# Exploring a minibinder's interface with an archease protein

The target is an archease domain-containing protein from the Patescibacteria group, and the sequence used here may represent one domain of it. The site takes in the side of a helix, a neighboring loop and parts of several strands.

Target sequence: MPYKINEHIADIRIAARGRNLEQLFTDAFLGMMYILKPVQKFLPEKIEREISLEAIDTTALLVDFLNETLSLANANKEFYTHVIFYKIQPTSLRAKLFGVSTESFHRDIKDVTYHEAEVKQTEDGAWETVIVFPR

The binder is a 76-residue minibinder with three helices.

Starting sequence: MSEEEKFSKLLIDNAVIYAAFKAFNREEREKYAKKVKKYFKKNSKEKFEEVKKSGKSIKEVAKEVLKKEVEEVLNQ

Folding the sequences together gives this model.
Amino acid sequence: MPYKINEHIADIRIAARGRNLEQLFTDAFLGMMYILKPVQKFLPEKIEREISLEAIDTTALLVDFLNETLSLANANKEFYTHVIFYKIQPTSLRAKLFGVSTESFHRDIKDVTYHEAEVKQTEDGAWETVIVFPR
Amino acid sequence: MSEEEKFSKLLIDNAVIYAAFKAFNREEREKYAKKVKKYFKKNSKEKFEEVKKSGKSIKEVAKEVLKKEVEEVLNQ
């Protein structure tokens, strides 16, 4: 008996938390890559990609970073497993993505919406975000 | 580098990649990588016996081992 046959109509949401912006951006990035559900290749090609971005605020910076990463993953059939930030500031970053080639992705995710996206600091100085992938 | 050492490196490097596909945050990525490294460092010699016994390439045996065992190791 099928339950949740319309589950793919609902938005997908990631909540992430980090001690600093680098950790927050890293966990949001990893969560996004996880939900793509890549189809693994045996002995995939190793891939490196660079990203450099500026934005008007930190929420926009995160959304732009995730969207650029997602665009690269979909266009090139690449799954990224980690990121190094050479620079990460509230409104700018330079990063290198590391990953592998994939066959495809099981989930068709095209973008991250700016609507409802929020990066904020908690009272203990940590960073939190909620990111929404529309259907 | 010996055939056994090539096999061990191939197995471990790809196990870490396969484990990364199962992780959804930094904590899991580190944990799963450690699990598969520890397991395959300890067991790669035994797995290499299948290369010698079967006559299959190190790539083919590594592929079979990874398909069988990475998920099981992560579920321990």

On the target, the helical part of the site runs from Gln23 to Tyr34. The loop presents Pro38, Gln40, Phe42 and Leu43, and the strands contribute Lys46, Phe79, Thr81, His82 and Val100.

All structures and binding effects described here come from computation, and none has been measured. Each mutant is built on the running best, initially the starting design, and is compared with it.

## A62M

With A62M, in the binder's third helix, predicted affinity falls sharply. The original alanine only grazes the target's Phe42, and the methionine mutant cannot be placed reliably on the target.

A longer hydrophobic side chain might seem a natural way to build on such a light contact. However, a light contact does not guarantee spare room, and methionine may crowd either the interface or the binder's own helices. Ala62 stays.

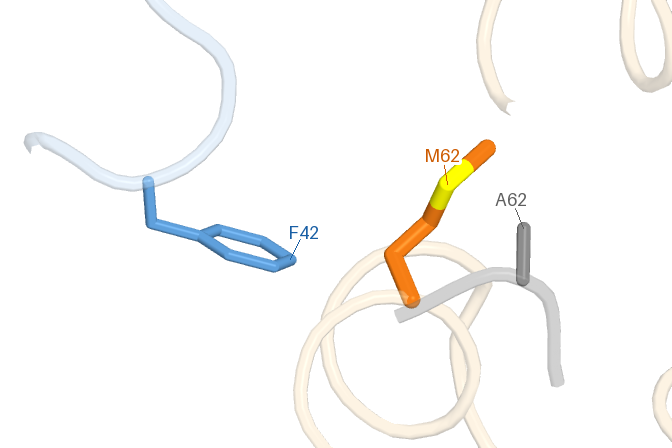
The A62M replacement beside target Phe42, with the old side chain in gray, the new one in orange and target residues in blue. Only one of the repeated predictions is pictured each time, with dashes for its possible hydrogen bonds; only those that persist from model to model count as bonds in the text.

## F21N

The predicted effect of F21N, in the first helix, is strongly negative. The binder's Phe21 rests against Pro38, Gln40, Phe79 and Val100 of the target, whereas the asparagine mutant has no convincing bound arrangement.

This patch is mostly nonpolar. Asparagine is probably too short to cover it, and burying an amide is costly unless hydrogen-bond partners are available. The replacement is dropped.

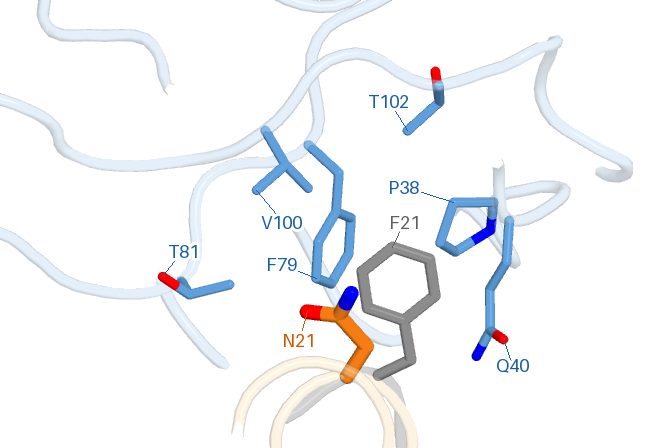
F21N, with the mutant laid onto the earlier design's pose, among target Pro38, Gln40, Phe79, Thr81, Val100 and Thr102.

## R29I

R29I, in the second helix, is expected to reduce affinity greatly. In the starting design, the binder's Arg29 donates a hydrogen bond to the backbone of target Thr81. With isoleucine, the binder's position becomes uncertain.

Isoleucine has a short, branched side chain with no hydrogen-bond donor, so losing that polar link is a plausible cause. The starting design remains the running best.

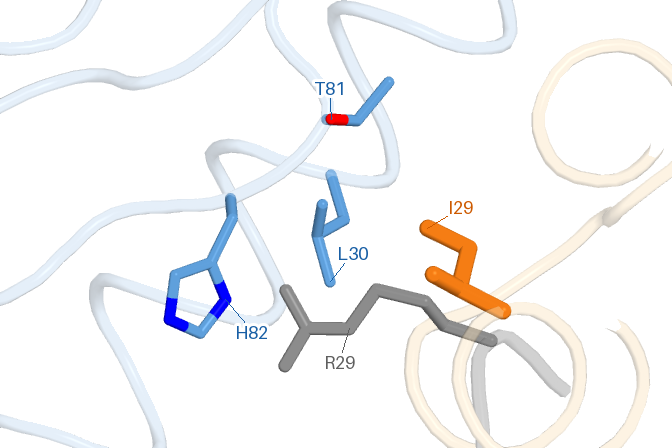
R29I near target Leu30, Thr81 and His82.

## A20I

Predicted affinity decreases with A20I, in the first helix. The methyl group of binder Ala20 sits against target Thr81, and no dependable complex emerges once it is enlarged.

Isoleucine branches right next to the backbone, which probably makes it awkward where a helix approaches its partner closely. It also favors helices less than alanine does. Ala20 is retained.

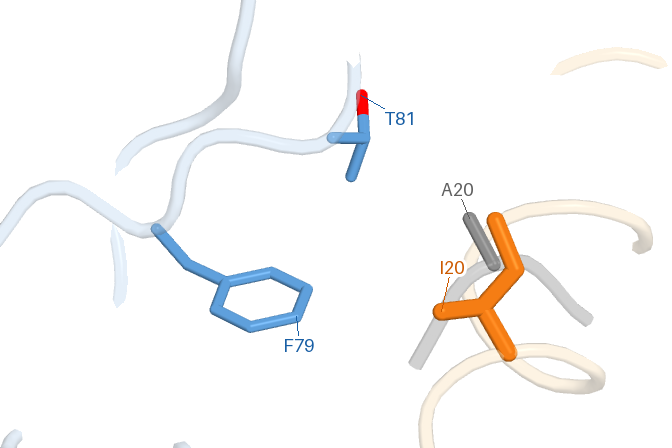
A20I next to target Phe79 and Thr81.

## Y18F

Y18F, also in the first helix, leaves predicted affinity essentially unchanged. The binder's Tyr18 lies against target Gln40, and phenylalanine keeps that contact while also reaching target Phe42.

The two side chains differ only by a hydroxyl group, which appears to contribute little here. The added contact brings no clear advantage, and the running best keeps its tyrosine.

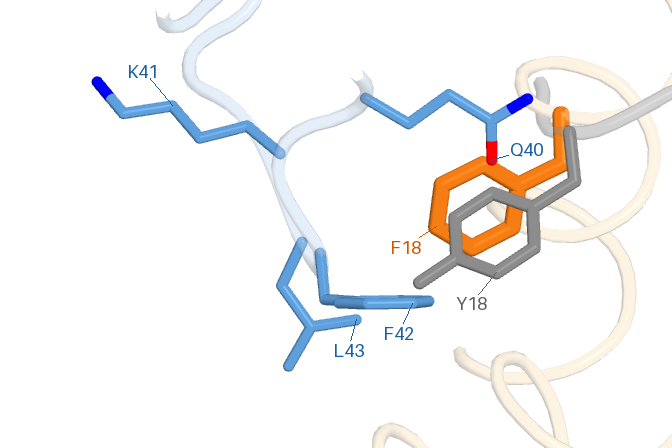
Y18F alongside target Gln40, Lys41, Phe42 and Leu43.

## F21M

With F21M, predicted affinity rises. The binder's Met21 keeps the contacts with target Pro38 and Phe79 but gives up those with Gln40 and Val100. Elsewhere, binder Lys63 gains a contact with target Leu43, while binder Ile17 loses one with target Pro44.

The contacts alone do not explain the gain. Methionine is hydrophobic, unlike the asparagine tried earlier, and its flexibility may let it settle into the patch more comfortably than a rigid ring. This mutant becomes the running best.

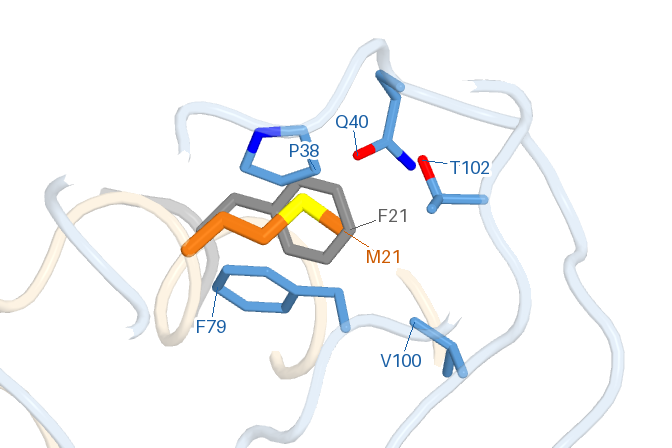
F21M with target Pro38, Gln40, Phe79, Val100 and Thr102.

## N14V and R26D

Combining N14V in the first helix with R26D in the second has a strongly negative predicted effect. In the running best, binder Asn14 touches target Leu43. Binder Arg26 lies along the target's Gln23, Thr26, Asp27 and Leu30, forming both a backbone hydrogen bond and a salt bridge with Asp27. The mutant has no well-defined placement.

Aspartate at binder position 26 would bring a negative charge close to target Asp27, turning attraction into repulsion. That is a likely cause, although the valine may share the blame. Neither replacement is kept.

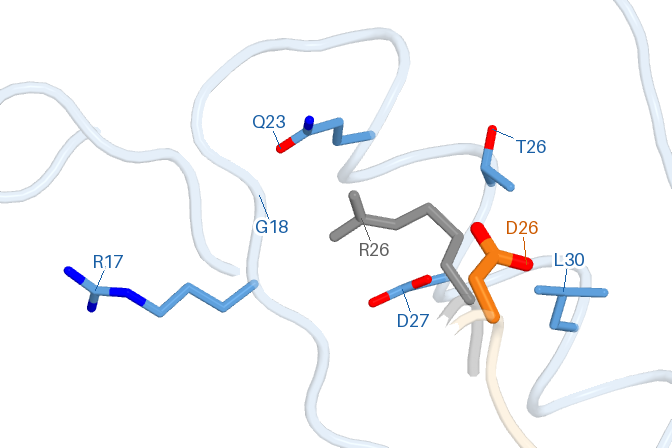
R26D, with the mutant laid onto the earlier design's pose, near target Gln23, Thr26, Asp27 and Leu30.

## M21A and F24I

Predicted affinity falls steeply when M21A is paired with F24I. Beforehand, binder Met21 meets target Pro38 and Phe79. Binder Phe24, in the loop after the first helix, nestles against target Pro2, Tyr3 and Tyr34, and its backbone hydrogen-bonds to that of target Gly31. Afterward, the complex is too uncertain to read contacts from.

Both replacements remove hydrophobic surface, and isoleucine also trades a flat ring for a branched shape. Their effects cannot be separated, and both are discarded.

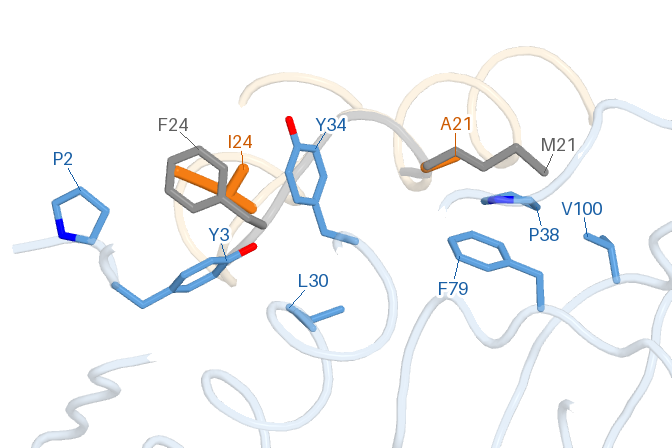
M21A and F24I among target Pro2, Tyr3, Leu30, Tyr34, Pro38, Phe79 and Val100.

## N25Y

N25Y, in the same binder loop, is expected to reduce affinity substantially. The binder's Asn25 only brushes target Pro2, Asp27 and Leu30, yet the tyrosine mutant finds no reliable position on the target.

Such light contacts do not account for so large an effect. Asparagine often supports tight turns, so the loop may depend on it for its shape, or the tyrosine ring may simply not fit. Asn25 stays.

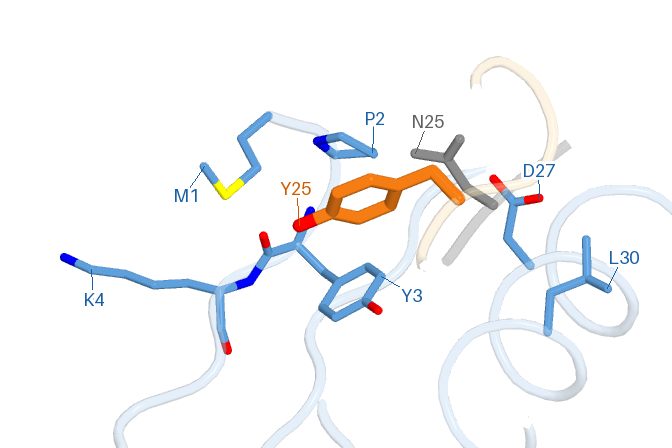
N25Y, with the mutant laid onto the earlier design's pose, beside target Pro2, Tyr3, Asp27 and Leu30.

## L66R

For L66R, in the third helix, predicted affinity decreases. The binder's Leu66 leans on target Phe42, whereas arginine contacts target Gln40 instead.

The changes spread across the interface. Binder Ile17 picks up target Gln40, and binder Arg29 settles against target Thr81. Meanwhile, binder Asp13 loses its salt bridge to target Lys46, and binder Asn14 and Lys63 both lose touch with target Leu43. Leucine probably suits the aromatic ring better than a charged side chain does, helping to hold this edge in place. Leu66 is retained.

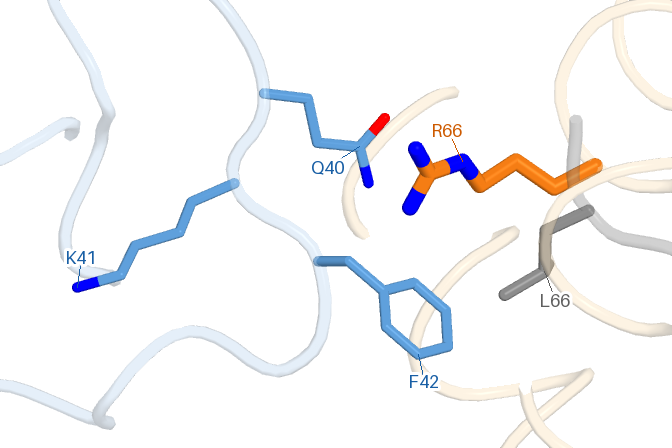
L66R near target Gln40, Lys41 and Phe42.

## N14S and R26N

Together, N14S and R26N bring a large decrease in predicted affinity. They alter the same contacts as the earlier pair: binder Asn14 against target Leu43, and binder Arg26 along the target helix around Asp27. Again, no trustworthy bound structure results.

Asparagine is neutral, so this time no repelling charge is introduced. Losing arginine's reach and salt bridge could explain both mutants, but binder position 14 changes in each, leaving the cause unresolved. The running best is unchanged.

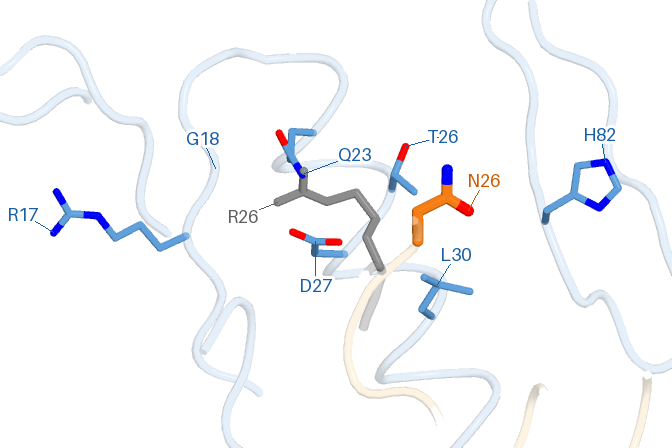
R26N with target Gln23, Thr26, Asp27, Leu30 and His82.

## R29Q and K63E

The predicted effect of R29Q with K63E is positive. Like the arginine in the running best, binder Gln29 contacts target Leu30 and His82 and hydrogen-bonds to the backbone of target Thr81. In the third helix, binder Glu63 touches target Leu43 just as lysine does, and binder Val70 gains a contact with target Phe42.

Set beside R29I, this suggests that position 29 needs a hydrogen-bond donor but can do without a positive charge. Either replacement could be responsible for the gain. Both join F21M in the new running best.

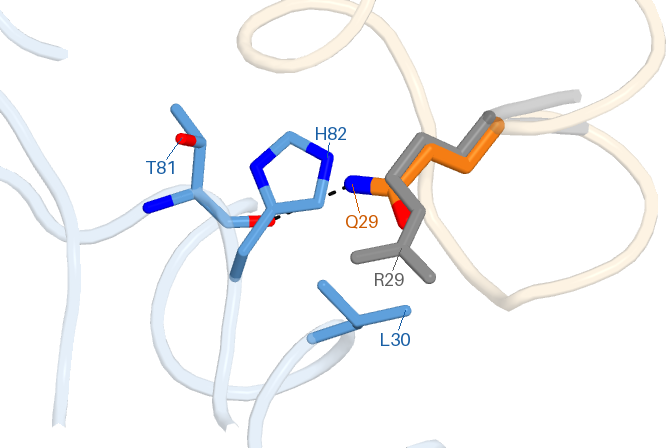
R29Q beside target Leu30, Thr81 and His82.

## K67E

Predicted affinity holds about steady with K67E, in the third helix. Both lysine and glutamate rest against target Phe42.

The contact probably relies on the nonpolar stem that the two side chains share, which would explain why reversing the charge matters so little. The running best keeps Lys67.

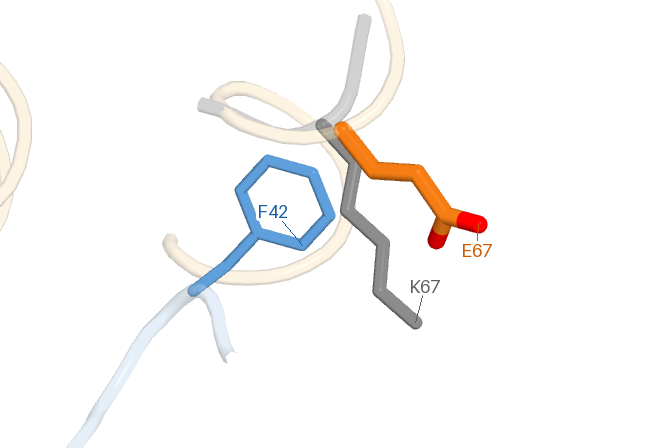
K67E next to target Phe42.

## F24W

F24W is expected to reduce affinity severely. In the running best, binder Phe24 fits against target Tyr3, Ile14, Gly31 and Tyr34, with its backbone hydrogen bond to Gly31. Tryptophan instead contacts target Lys37, and the binder shifts position.

The backbones of binder Met21, Lys22 and Ala23 now hydrogen-bond to target Lys37. Binder Arg26, however, loses its contacts with target Gln23 and Thr26 and its backbone hydrogen bond to Asp27. The larger ring seems a poor fit for the original niche, and the new hydrogen bonds do not appear to compensate. Phe24 stays.

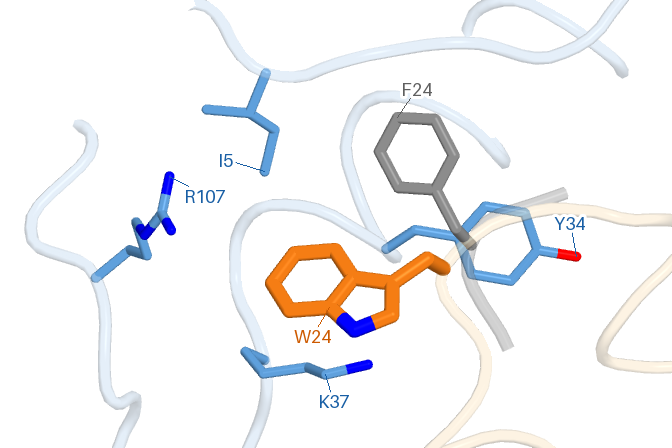
F24W, with the old binder laid onto the new pose, near target Ile5, Tyr34, Lys37 and Arg107.

## F24W and A33I

When F24W is combined with A33I, in the second helix, predicted affinity falls far below that of the running best. This time binder Trp24 keeps the contacts with target Tyr3 and Tyr34 and the backbone hydrogen bond to Gly31, but it no longer fits snugly against target Ile14 or Gly31. Binder Val70 also loses target Phe42.

Binder Ala33 has no consistent target contact, while Ile33 just reaches target His82. Given its result alone, tryptophan is the likelier culprit. The pair is not carried forward.

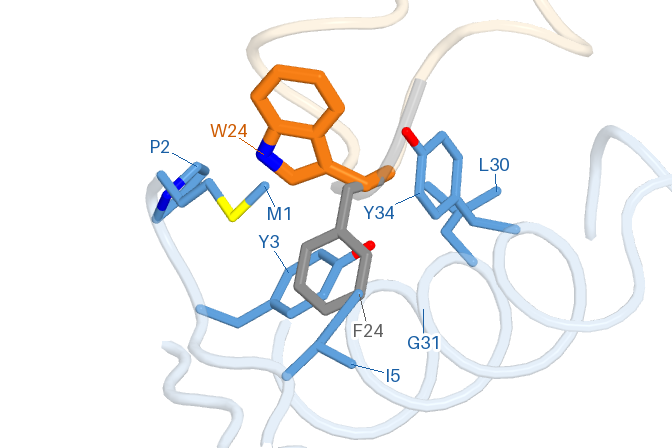
F24W among target Pro2, Tyr3, Ile5, Leu30, Gly31 and Tyr34.

## A33I

On its own, A33I is expected to enhance affinity. Where the binder's alanine makes no lasting contact, isoleucine lightly brushes target His82.

That contact is too slight to explain the gain convincingly, though the larger side chain may fill space at the rim or steady the binder's own fold. The result also points to tryptophan as the source of the previous mutant's predicted loss. A33I is kept.

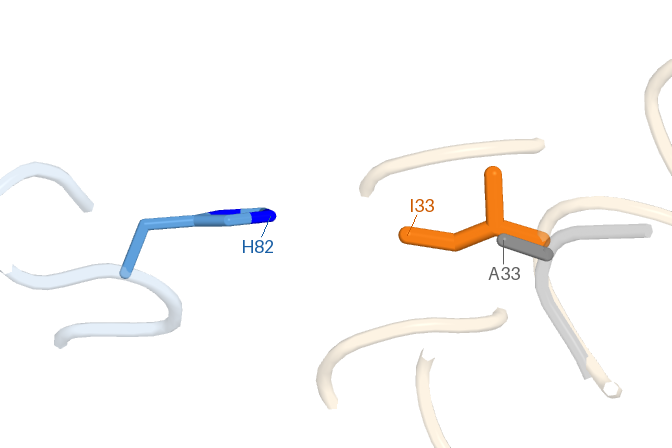
A33I beside target His82.

## The best design: F21M, R29Q, A33I and K63E

The best design carries F21M, R29Q, A33I and K63E. Its predicted affinity is far higher than that of the starting design, and its interface is modelled with confidence.

Final sequence: MSEEEKFSKLLIDNAVIYAAMKAFNREEQEKYIKKVKKYFKKNSKEKFEEVKKSGKSIKEVAEEVLKKEVEEVLNQ

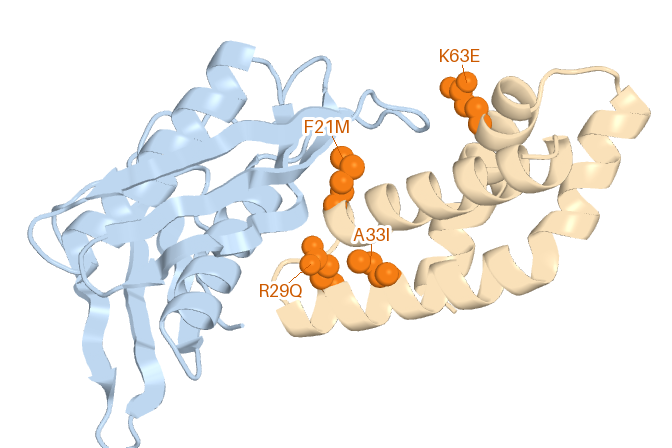
The whole final complex, with the target in pale blue, the binder in pale orange and the side chains that differ from the start as orange spheres.

## What this target wants from a binder

At the center of the interface, the predictions favor hydrophobic side chains of well-matched size. Binder position 21 does best with methionine against target Pro38 and Phe79, ahead of phenylalanine and far ahead of asparagine. Position 24 favors phenylalanine over tryptophan beside target Tyr34, and position 20 favors a small alanine against target Thr81.

On the binder's second helix, the predictions favor polar side chains with reach. Glutamine or arginine at position 29 can donate a hydrogen bond to the backbone of target Thr81. Arginine at position 26 pairs with target Asp27 and looks worth preserving, although that evidence comes from double mutants. Isoleucine is preferred to alanine at position 33.

Along the target's loop, the favored design covers Phe42 with binder Tyr18, Leu66, Lys67 and Val70, and Leu43 with binder Leu10, Asn14 and Glu63. Nearby, binder Ile17 meets target Val100, and binder Asp13 pairs with target Lys46. Binder position 18 tolerates losing its hydroxyl, and position 67 tolerates a charge reversal.

The predictions argue against arginine at binder position 66, isoleucine at 29, and added bulk at 20, 24, 25 or 62. Positions 25 and 62 deserve particular care, since their light contact with the target makes them look freer to change than the predictions suggest.